# Fitting a nanobody to ribosomal protein bS16

How does a binder grip a surface that is both oily and charged? Exposed hydrocarbon favors close packing, but a charged group buried alongside it loses its water and needs a partner in return. That is the problem posed by bS16, a small ribosomal subunit protein from Planctomycetota. The binder here is a 115-residue nanobody.

Target sequence: MVRIRLQRQGRRNAPFYRLNAIDQRTRRDGRVIEALGWFNPLEKDAEKQLSLNGERIQYWLSVGAQPTETVRDMLGRAELLPAKMKEQWEADRKHARDVVEQKKAAAEAEAAAAAAGEGEKAQG

Starting nanobody: QVQLVESGGALVQPGGSLRLSCAASGFTDSFYIDRWYRQAPGKEREWVAGMDNPFGDTSYEDSVKGRFTISRDDARNTVYLQMNSLKPEDTAVYYCNVGLIPSYWGQGTQVTVSS

Structure prediction before any mutation:
Amino acid sequence: MVRIRLQRQGRRNAPFYRLNAIDQRTRRDGRVIEALGWFNPLEKDAEKQLSLNGERIQYWLSVGAQPTETVRDMLGRAELLPAKMKEQWEADRKHARDVVEQKKAAAEAEAAAAAAGEGEKAQG
Amino acid sequence: QVQLVESGGALVQPGGSLRLSCAASGFTDSFYIDRWYRQAPGKEREWVAGMDNPFGDTSYEDSVKGRFTISRDDARNTVYLQMNSLKPEDTAVYYCNVGLIPSYWGQGTQVTVSS
């Protein structure tokens, strides 16, 4: 089974990411079948930070390659997911948005309650 | 619809500390990078720190390692940069950049380190 996975590379304080099609029969050291792109978070020009080979990505997805969850999200935002996978991804994004908003509201309510109870100013 | 608002920039003396905040609204990606950049006058914008999500690994530019710490409060959808032992060469406009495809930029917050 082929997976599409992000691989984190580079030095400790200079990360670099590669998107690879990987033969799942090999474990975490998995043999790279094909390099599908890369991401350089240190690139100061945001338009030059990312390269995706959309045609090869779509090919691998068409023959049943399975992206990791993080890769699926990346490919959905890049409009590279096939229709069935895109539909599920959009449903999952809607759910994730609701959860983030609920947690933000709860954290703000908790902070407000704590401030009312203690009366301590954060800035003295 | 995604907005990033940085805050916390100030004038401080050398050796001082600041915590920058970058509050996101509308941001819901499951894989993304939190990044801080800075741009000093007359210079190109440079990467300062990064944290990949959901993995949580952090990395830093050599000149700030040990002094700066990137972190995130997922409940508040806010990323932070704790800056300790500030030096005059840390003077810059600091920008947060969050996301991957696409990524989003804040408008920046000014940090000035001067006696």

Every structure and outcome below is a computed prediction, with no assay behind it. Residues are numbered sequentially along each chain, without an antibody numbering scheme. A script picks swaps in the binder, and each trial is compared with the incumbent, the best design so far.

## Trial 1: F55G

Problem: Binder F55, in CDR2, has no consistent contact with the target. Does F55G compromise predicted binding?

Solution: Yes, binding is predicted to suffer. The variant has no reliable pose, so contacts offer no explanation, though glycine may loosen the loop.

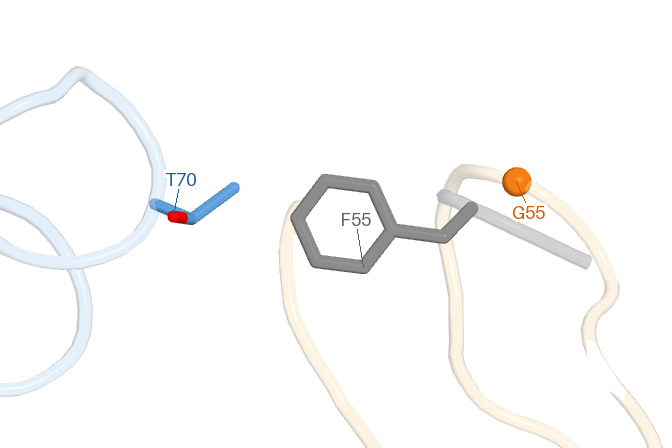
F55G overlaid on the earlier pose near target T70, with the old side chain gray, the new one orange and target residues blue. The close-ups each come from a single predicted structure, whose polar contacts are dashed; the text goes by what most predictions agree on, which may be fewer bonds.

## Trial 2: P102N

Problem: Binder P102, in CDR3, also lacks a steady contact. Does P102N give the target a stronger predicted partner?

Solution: Yes, a stronger one in the model, and it becomes the incumbent. N102 only grazes target R77. Binder S59 gains packing on target L42, while several contacts elsewhere disappear, including a backbone hydrogen bond to target K104. Removing proline's constraint may let the binder settle differently.

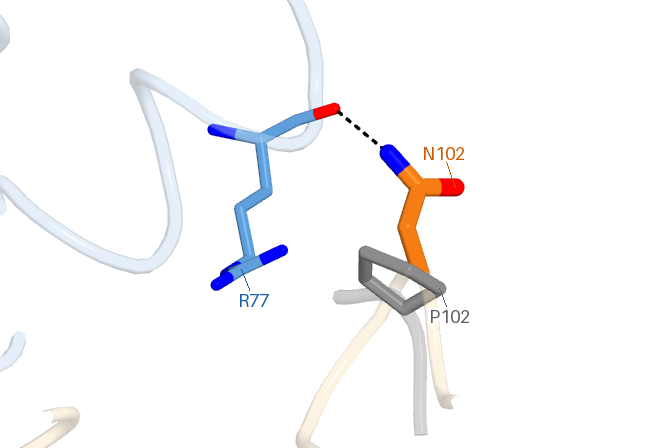
P102N beside target R77.

## Trial 3: R35L

Problem: Binder R35, in CDR1, just brushes target P41 and Q49. Is R35L predicted to be beneficial, detrimental or neutral?

Solution: Strongly detrimental, by prediction, with no dependable pose. Such light contacts do not explain the loss, but leucine gives up arginine's reach, charge and hydrogen bonding.

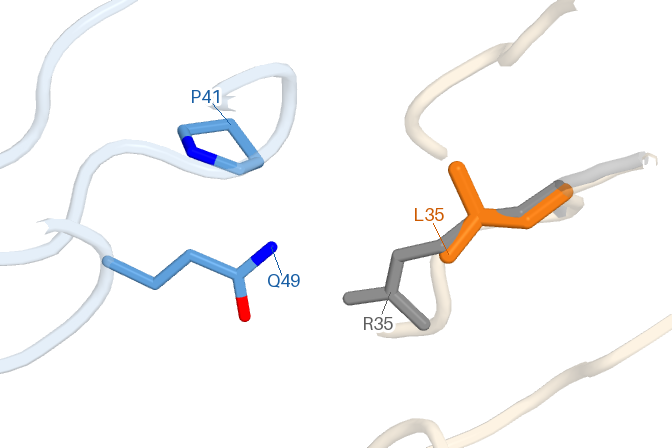
R35L overlaid on the earlier pose, with target P41 and Q49.

## Trial 4: I101L

Problem: Binder I101, in CDR3, rests against target L50, M74 and A78. What verdict does I101L earn?

Solution: Neutral; predicted binding is flat, and the incumbent stays. Leucine keeps those partners and adds target R77, while binder T28 loses target V100. This greasy patch between strand and helix seems to accept either isomer.

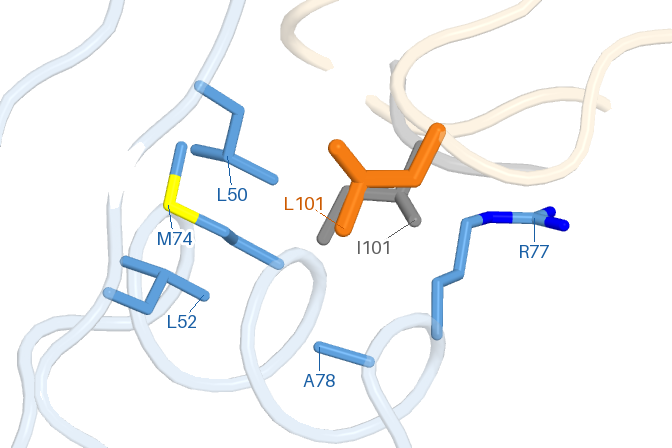
I101L among target L50, L52, M74, R77 and A78.

## Trial 5: T28P and G50T

Problem: Binder T28, in CDR1, lies against target A96, R97 and V100, and binder G50, in CDR2, skims target L42. How do T28P and G50T together affect modelled affinity?

Solution: They are predicted to be severely detrimental, and no trustworthy pose emerges. Proline could distort CDR1, or threonine could crowd the space glycine leaves. Neither is tried alone.

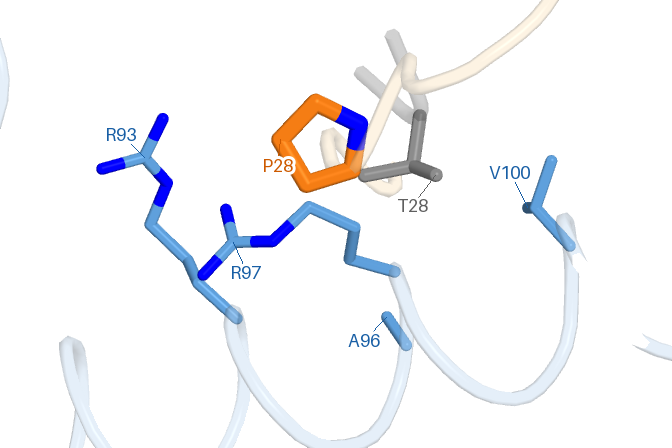
T28P with target R93, A96, R97 and V100.

## Trial 6: R35W

Problem: Binder R35 sits at the fringe of target P41 and Q49. What is the likely effect of R35W?

Solution: Likely a loss in predicted binding, with the pose left uncertain. A rigid, bulky ring may be a poor substitute for a flexible, charged chain.

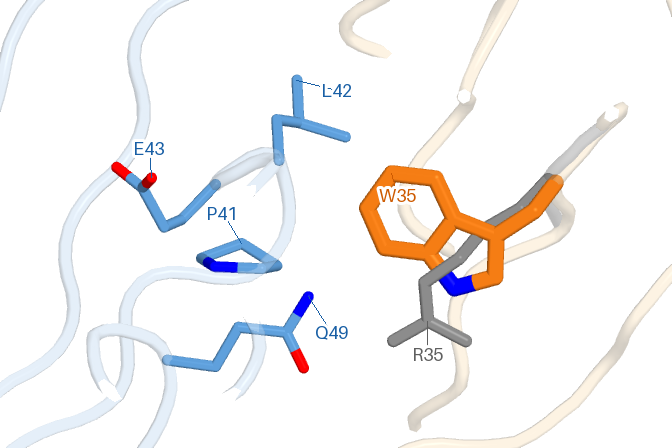
R35W overlaid on the earlier pose, with target P41, L42, E43 and Q49.

## Trial 7: T58A and I101L

Problem: Binder T58, in CDR2, hydrogen-bonds through its backbone to target N13, and binder I101 contacts target L50, M74 and A78. Do T58A and I101L compromise binding?

Solution: No, predicted binding is intact, though no better, so neither is kept. A58 retains the backbone bond, and L101 again adds target R77. Since I101L alone is neutral, threonine's side chain looks dispensable.

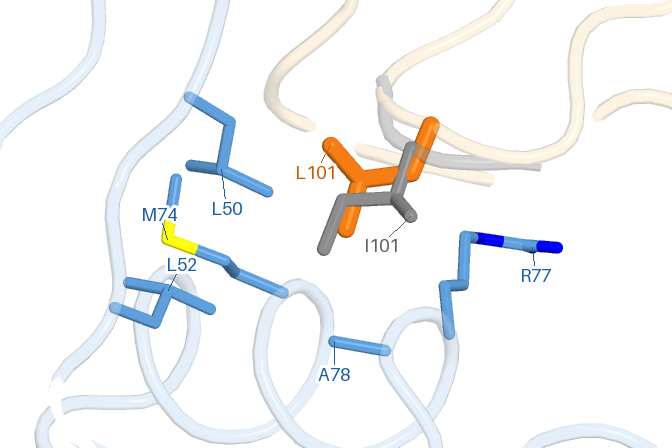
I101L with target L50, L52, M74, R77 and A78.

## Trial 8: F55I

Problem: In the current incumbent, binder F55 lies against target R8 and Y17. Does F55I make a stronger partner?

Solution: No, a weaker one is predicted, without a convincing pose. Arginine and tyrosine both offer flat faces, which probably suit a ring better than a branched chain.

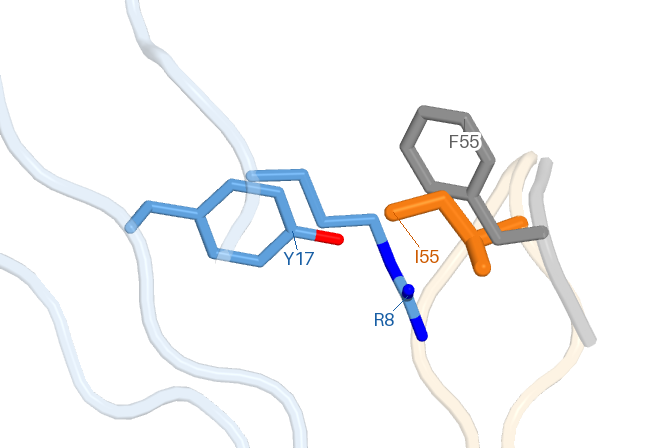
F55I overlaid on the earlier pose, with target R8 and Y17.

## Trial 9: R35F

Problem: Binder R35 makes only glancing contact with target P41 and Q49. Which label fits R35F: beneficial, detrimental or neutral?

Solution: Detrimental in the model, and the pose is unresolved. Leucine, tryptophan and phenylalanine all lose, suggesting that arginine's polar tip matters, whether to the interface or to the nanobody's own structure.

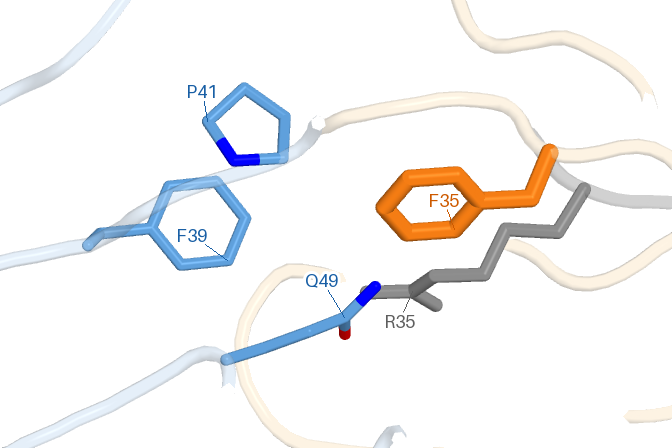
R35F near target F39, P41 and Q49.

## Trial 10: F55H and D57H

Problem: Binder F55 contacts target R8 and Y17. Its CDR2 neighbor D57 forms a salt bridge with R8, hydrogen-bonds to the backbone of target N13, and leans on N13 and P15. What is the verdict on F55H with D57H?

Solution: Unfavorable; predicted binding goes down. H55 packs against and hydrogen-bonds to Y17. H57 keeps P15 and hydrogen-bonds to R8 and the backbone of target R12, but the salt bridge is gone. That lost charge pair is a plausible cause, although the swaps are not separated.

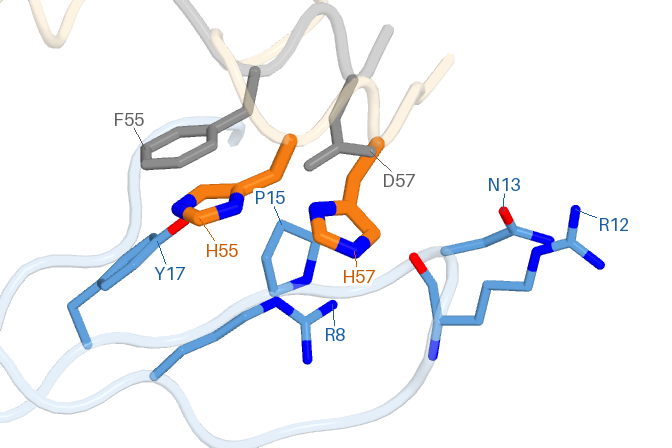
F55H and D57H with target R8, R12, N13, P15 and Y17.

## Trial 11: D57E

Problem: Binder D57 pairs with target R8 while touching N13 and P15. Is D57E enhancing, neutral or detrimental for predicted affinity?

Solution: The prediction is detrimental, with no credible pose. Glutamate keeps the charge but adds a carbon, so aspartate's shorter reach may be what lets it meet R8 and the N13 backbone at once.

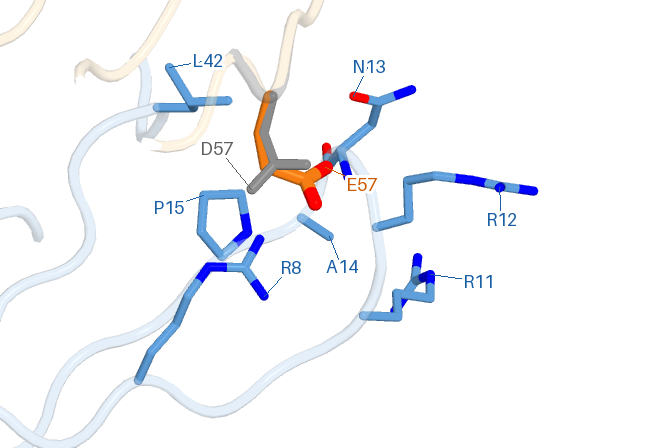
D57E overlaid on the earlier pose, near target R8, N13 and P15.

## Trial 12: N102S

Problem: Binder N102 lightly touches target R77. What is N102S likely to do?

Solution: Likely no real change in predicted binding, so asparagine stays. Serine grazes R77 too. This fits the idea that the earlier gain comes from removing proline, with little owed to asparagine's amide.

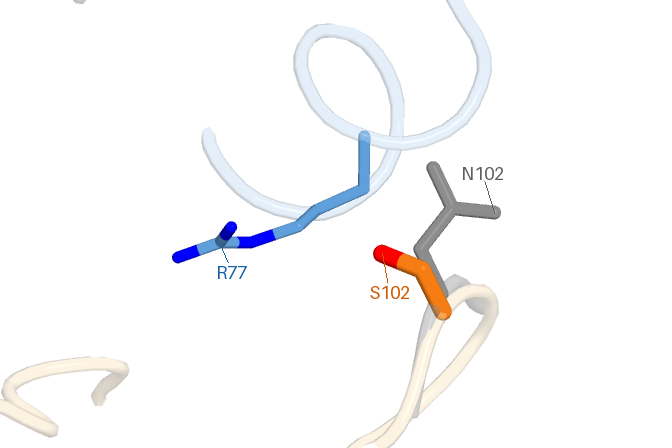
N102S beside target R77.

## Trial 13: T58Q

Problem: Binder T58 meets target N13 through a backbone hydrogen bond. Does T58Q compromise binding?

Solution: No, modelled binding holds level, and the incumbent stands. Glutamine keeps the bond, as alanine does, presumably because the side chain plays no part in it.

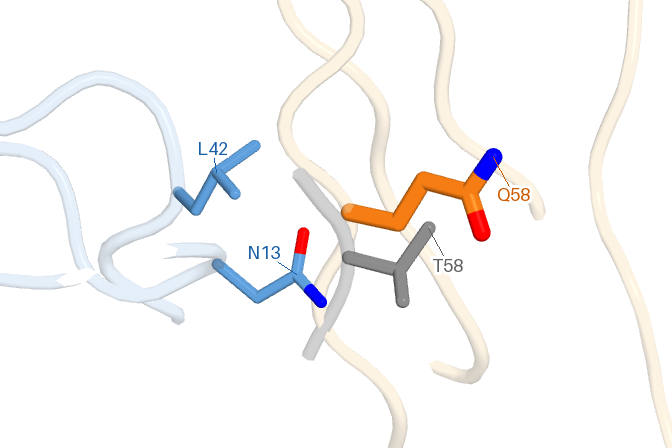
T58Q with target N13 and L42.

## Trial 14: D29N

Problem: Binder D29, in CDR1, forms a salt bridge with target R77 but sits near the like charge of target D73. Does D29N yield a stronger partner?

Solution: No, a far weaker one is predicted, with no reliable pose. Asparagine is nearly the same shape but neutral, so attraction to R77 probably outweighs any repulsion from D73.

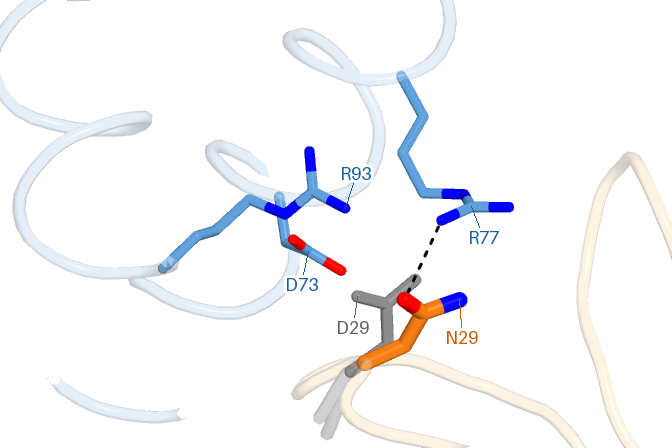
D29N with target D73, R77 and R93.

## Trial 15: P54L and F55H

Problem: Binder P54, in CDR2, has no lasting target contact, while F55 rests on target R8 and Y17. Are P54L and F55H together beneficial, detrimental or neutral?

Solution: Beneficial, by prediction, and both enter the incumbent. L54 packs against Y17, while H55 keeps both of the ring's partners and adds a hydrogen bond to Y17. Neither swap can claim sole credit. Histidine is evidently acceptable here, which casts more suspicion on D57H in trial 10.

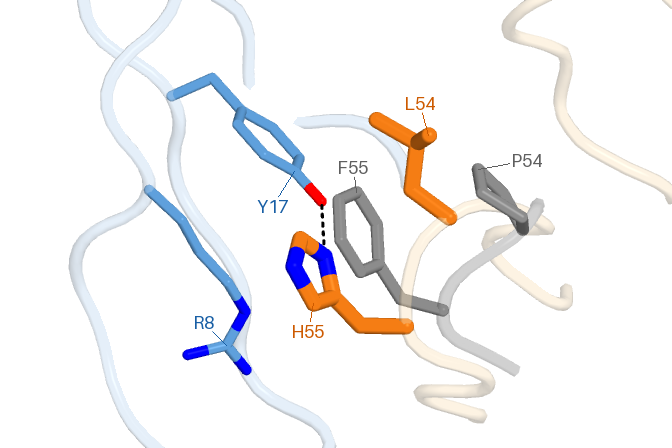
P54L and F55H with target R8 and Y17.

## Trial 16: S30T

Problem: Binder S30, in CDR1, hydrogen-bonds to target D73 through both backbone and side chain. What verdict does S30T get?

Solution: Neutral; computed binding is flat, and serine stays. Threonine keeps both bonds and adds packing on target E69 and D73, while binder D52 stops packing on target Y17. Preserving the hydroxyl seems sufficient in this setting.

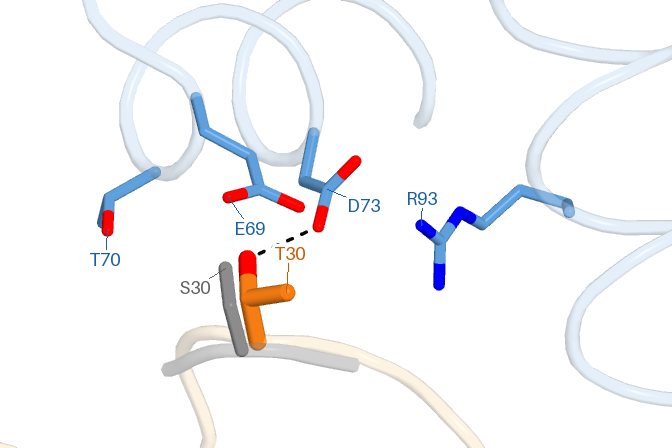
S30T with target E69, T70, D73 and R93.

## Trial 17: F31V

Problem: Binder F31, in CDR1, spans target L6, Y17, F39 and T70. How would you classify F31V's effect on predicted affinity?

Solution: Enhancing, in the model, and it joins the incumbent. Valine keeps F39 and T70, drops L6 and Y17, and reaches target M74. Binder D29 and S30 gain packing on target R77 and D73, and binder R35 hydrogen-bonds to target Q49. Binder D52 loses Y17, and N102 loses a bond to R77's backbone. A smaller side chain may let CDR1 sit closer to the helix.

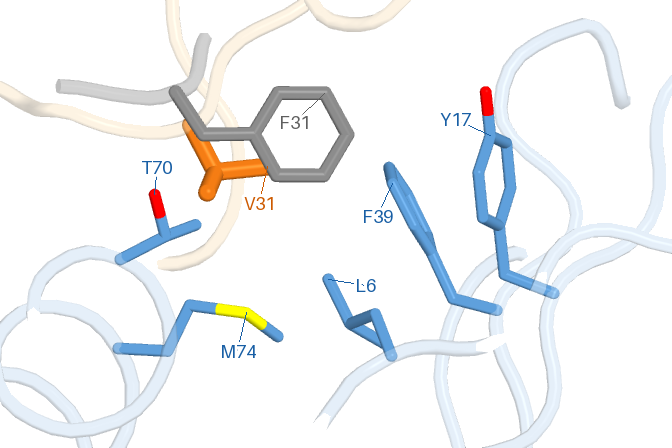
F31V among target L6, Y17, F39, T70 and M74.

## Trial 18: I33V

Problem: Binder I33, in CDR1, nestles against target F39 and P41. What is the likely effect of I33V?

Solution: Likely little change in predicted binding, so isoleucine stays. Valine keeps both partners amid small shifts elsewhere, suggesting that the extra methyl group contributes little.

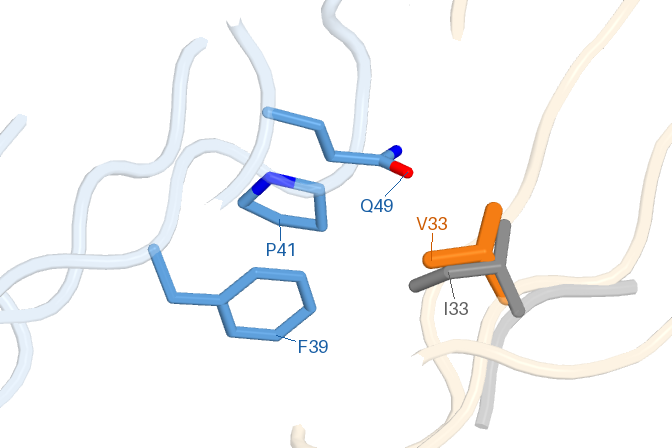
I33V with target F39, P41 and Q49.

## Trial 19: S30T

Problem: Binder S30, now next to V31, packs against target D73 and keeps both hydrogen bonds to it. Does S30T compromise binding in this setting?

Solution: Yes, predicted binding falls, and serine stays. T30 loses D73 and instead bonds through its backbone to target R77. Binder D52 regains target Y17, but binder T28 and L54 lose target R93 and F39, respectively. Only F31V separates this background from that of trial 16, so the resettled loop may leave no room for threonine's methyl.

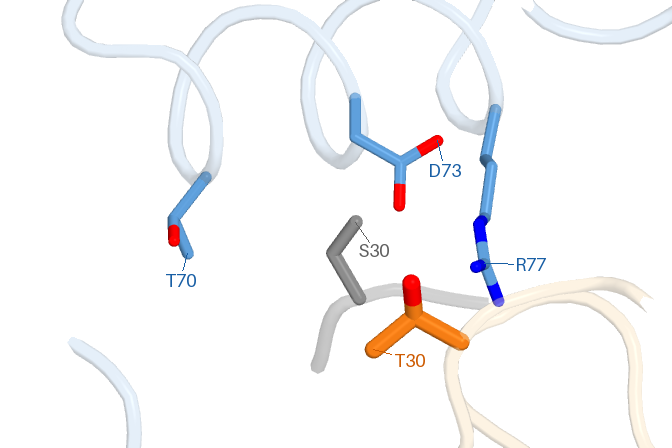
S30T with target T70, D73 and R77.

## What this target wants

The best design comes from trial 17 and carries F31V, P54L, F55H and P102N. It is predicted to bind far better than the start, with moderate confidence in the modelled interface.

Final nanobody: QVQLVESGGALVQPGGSLRLSCAASGFTDSVYIDRWYRQAPGKEREWVAGMDNLHGDTSYEDSVKGRFTISRDDARNTVYLQMNSLKPEDTAVYYCNVGLINSYWGQGTQVTVSS

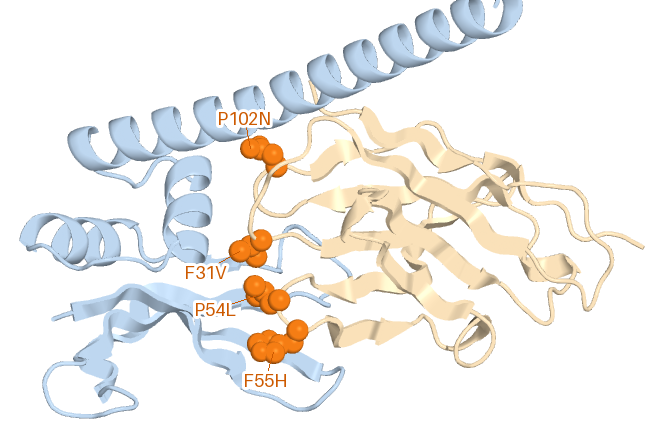
The final complex, with the target pale blue, the binder pale orange and side chains that differ from the start as orange spheres.

The predictions favor an aliphatic core. Binder V31, I33, L100 and I101 cover target F39, P41, L50, M74 and A78 between them. Valine is preferred to phenylalanine at 31, while 33 and 101 tolerate close relatives.

Around that core, they favor precise polar partners: binder D29 for target R77, binder D57 for target R8, and the small S30 for target D73. Binder R35, which ends up bonded to target Q49, is best left as arginine. Against target Y17, the favored pairing is leucine at binder 54 with a hydrogen-bonding histidine ring at 55. Binder 58 is permissive, and 102 accepts asparagine or serine.

The predictions argue against neutralizing D29, lengthening D57, putting hydrophobic residues at 35, removing the ring at 55, keeping proline at 102, combining T28P with G50T, or placing threonine at 30 beside V31.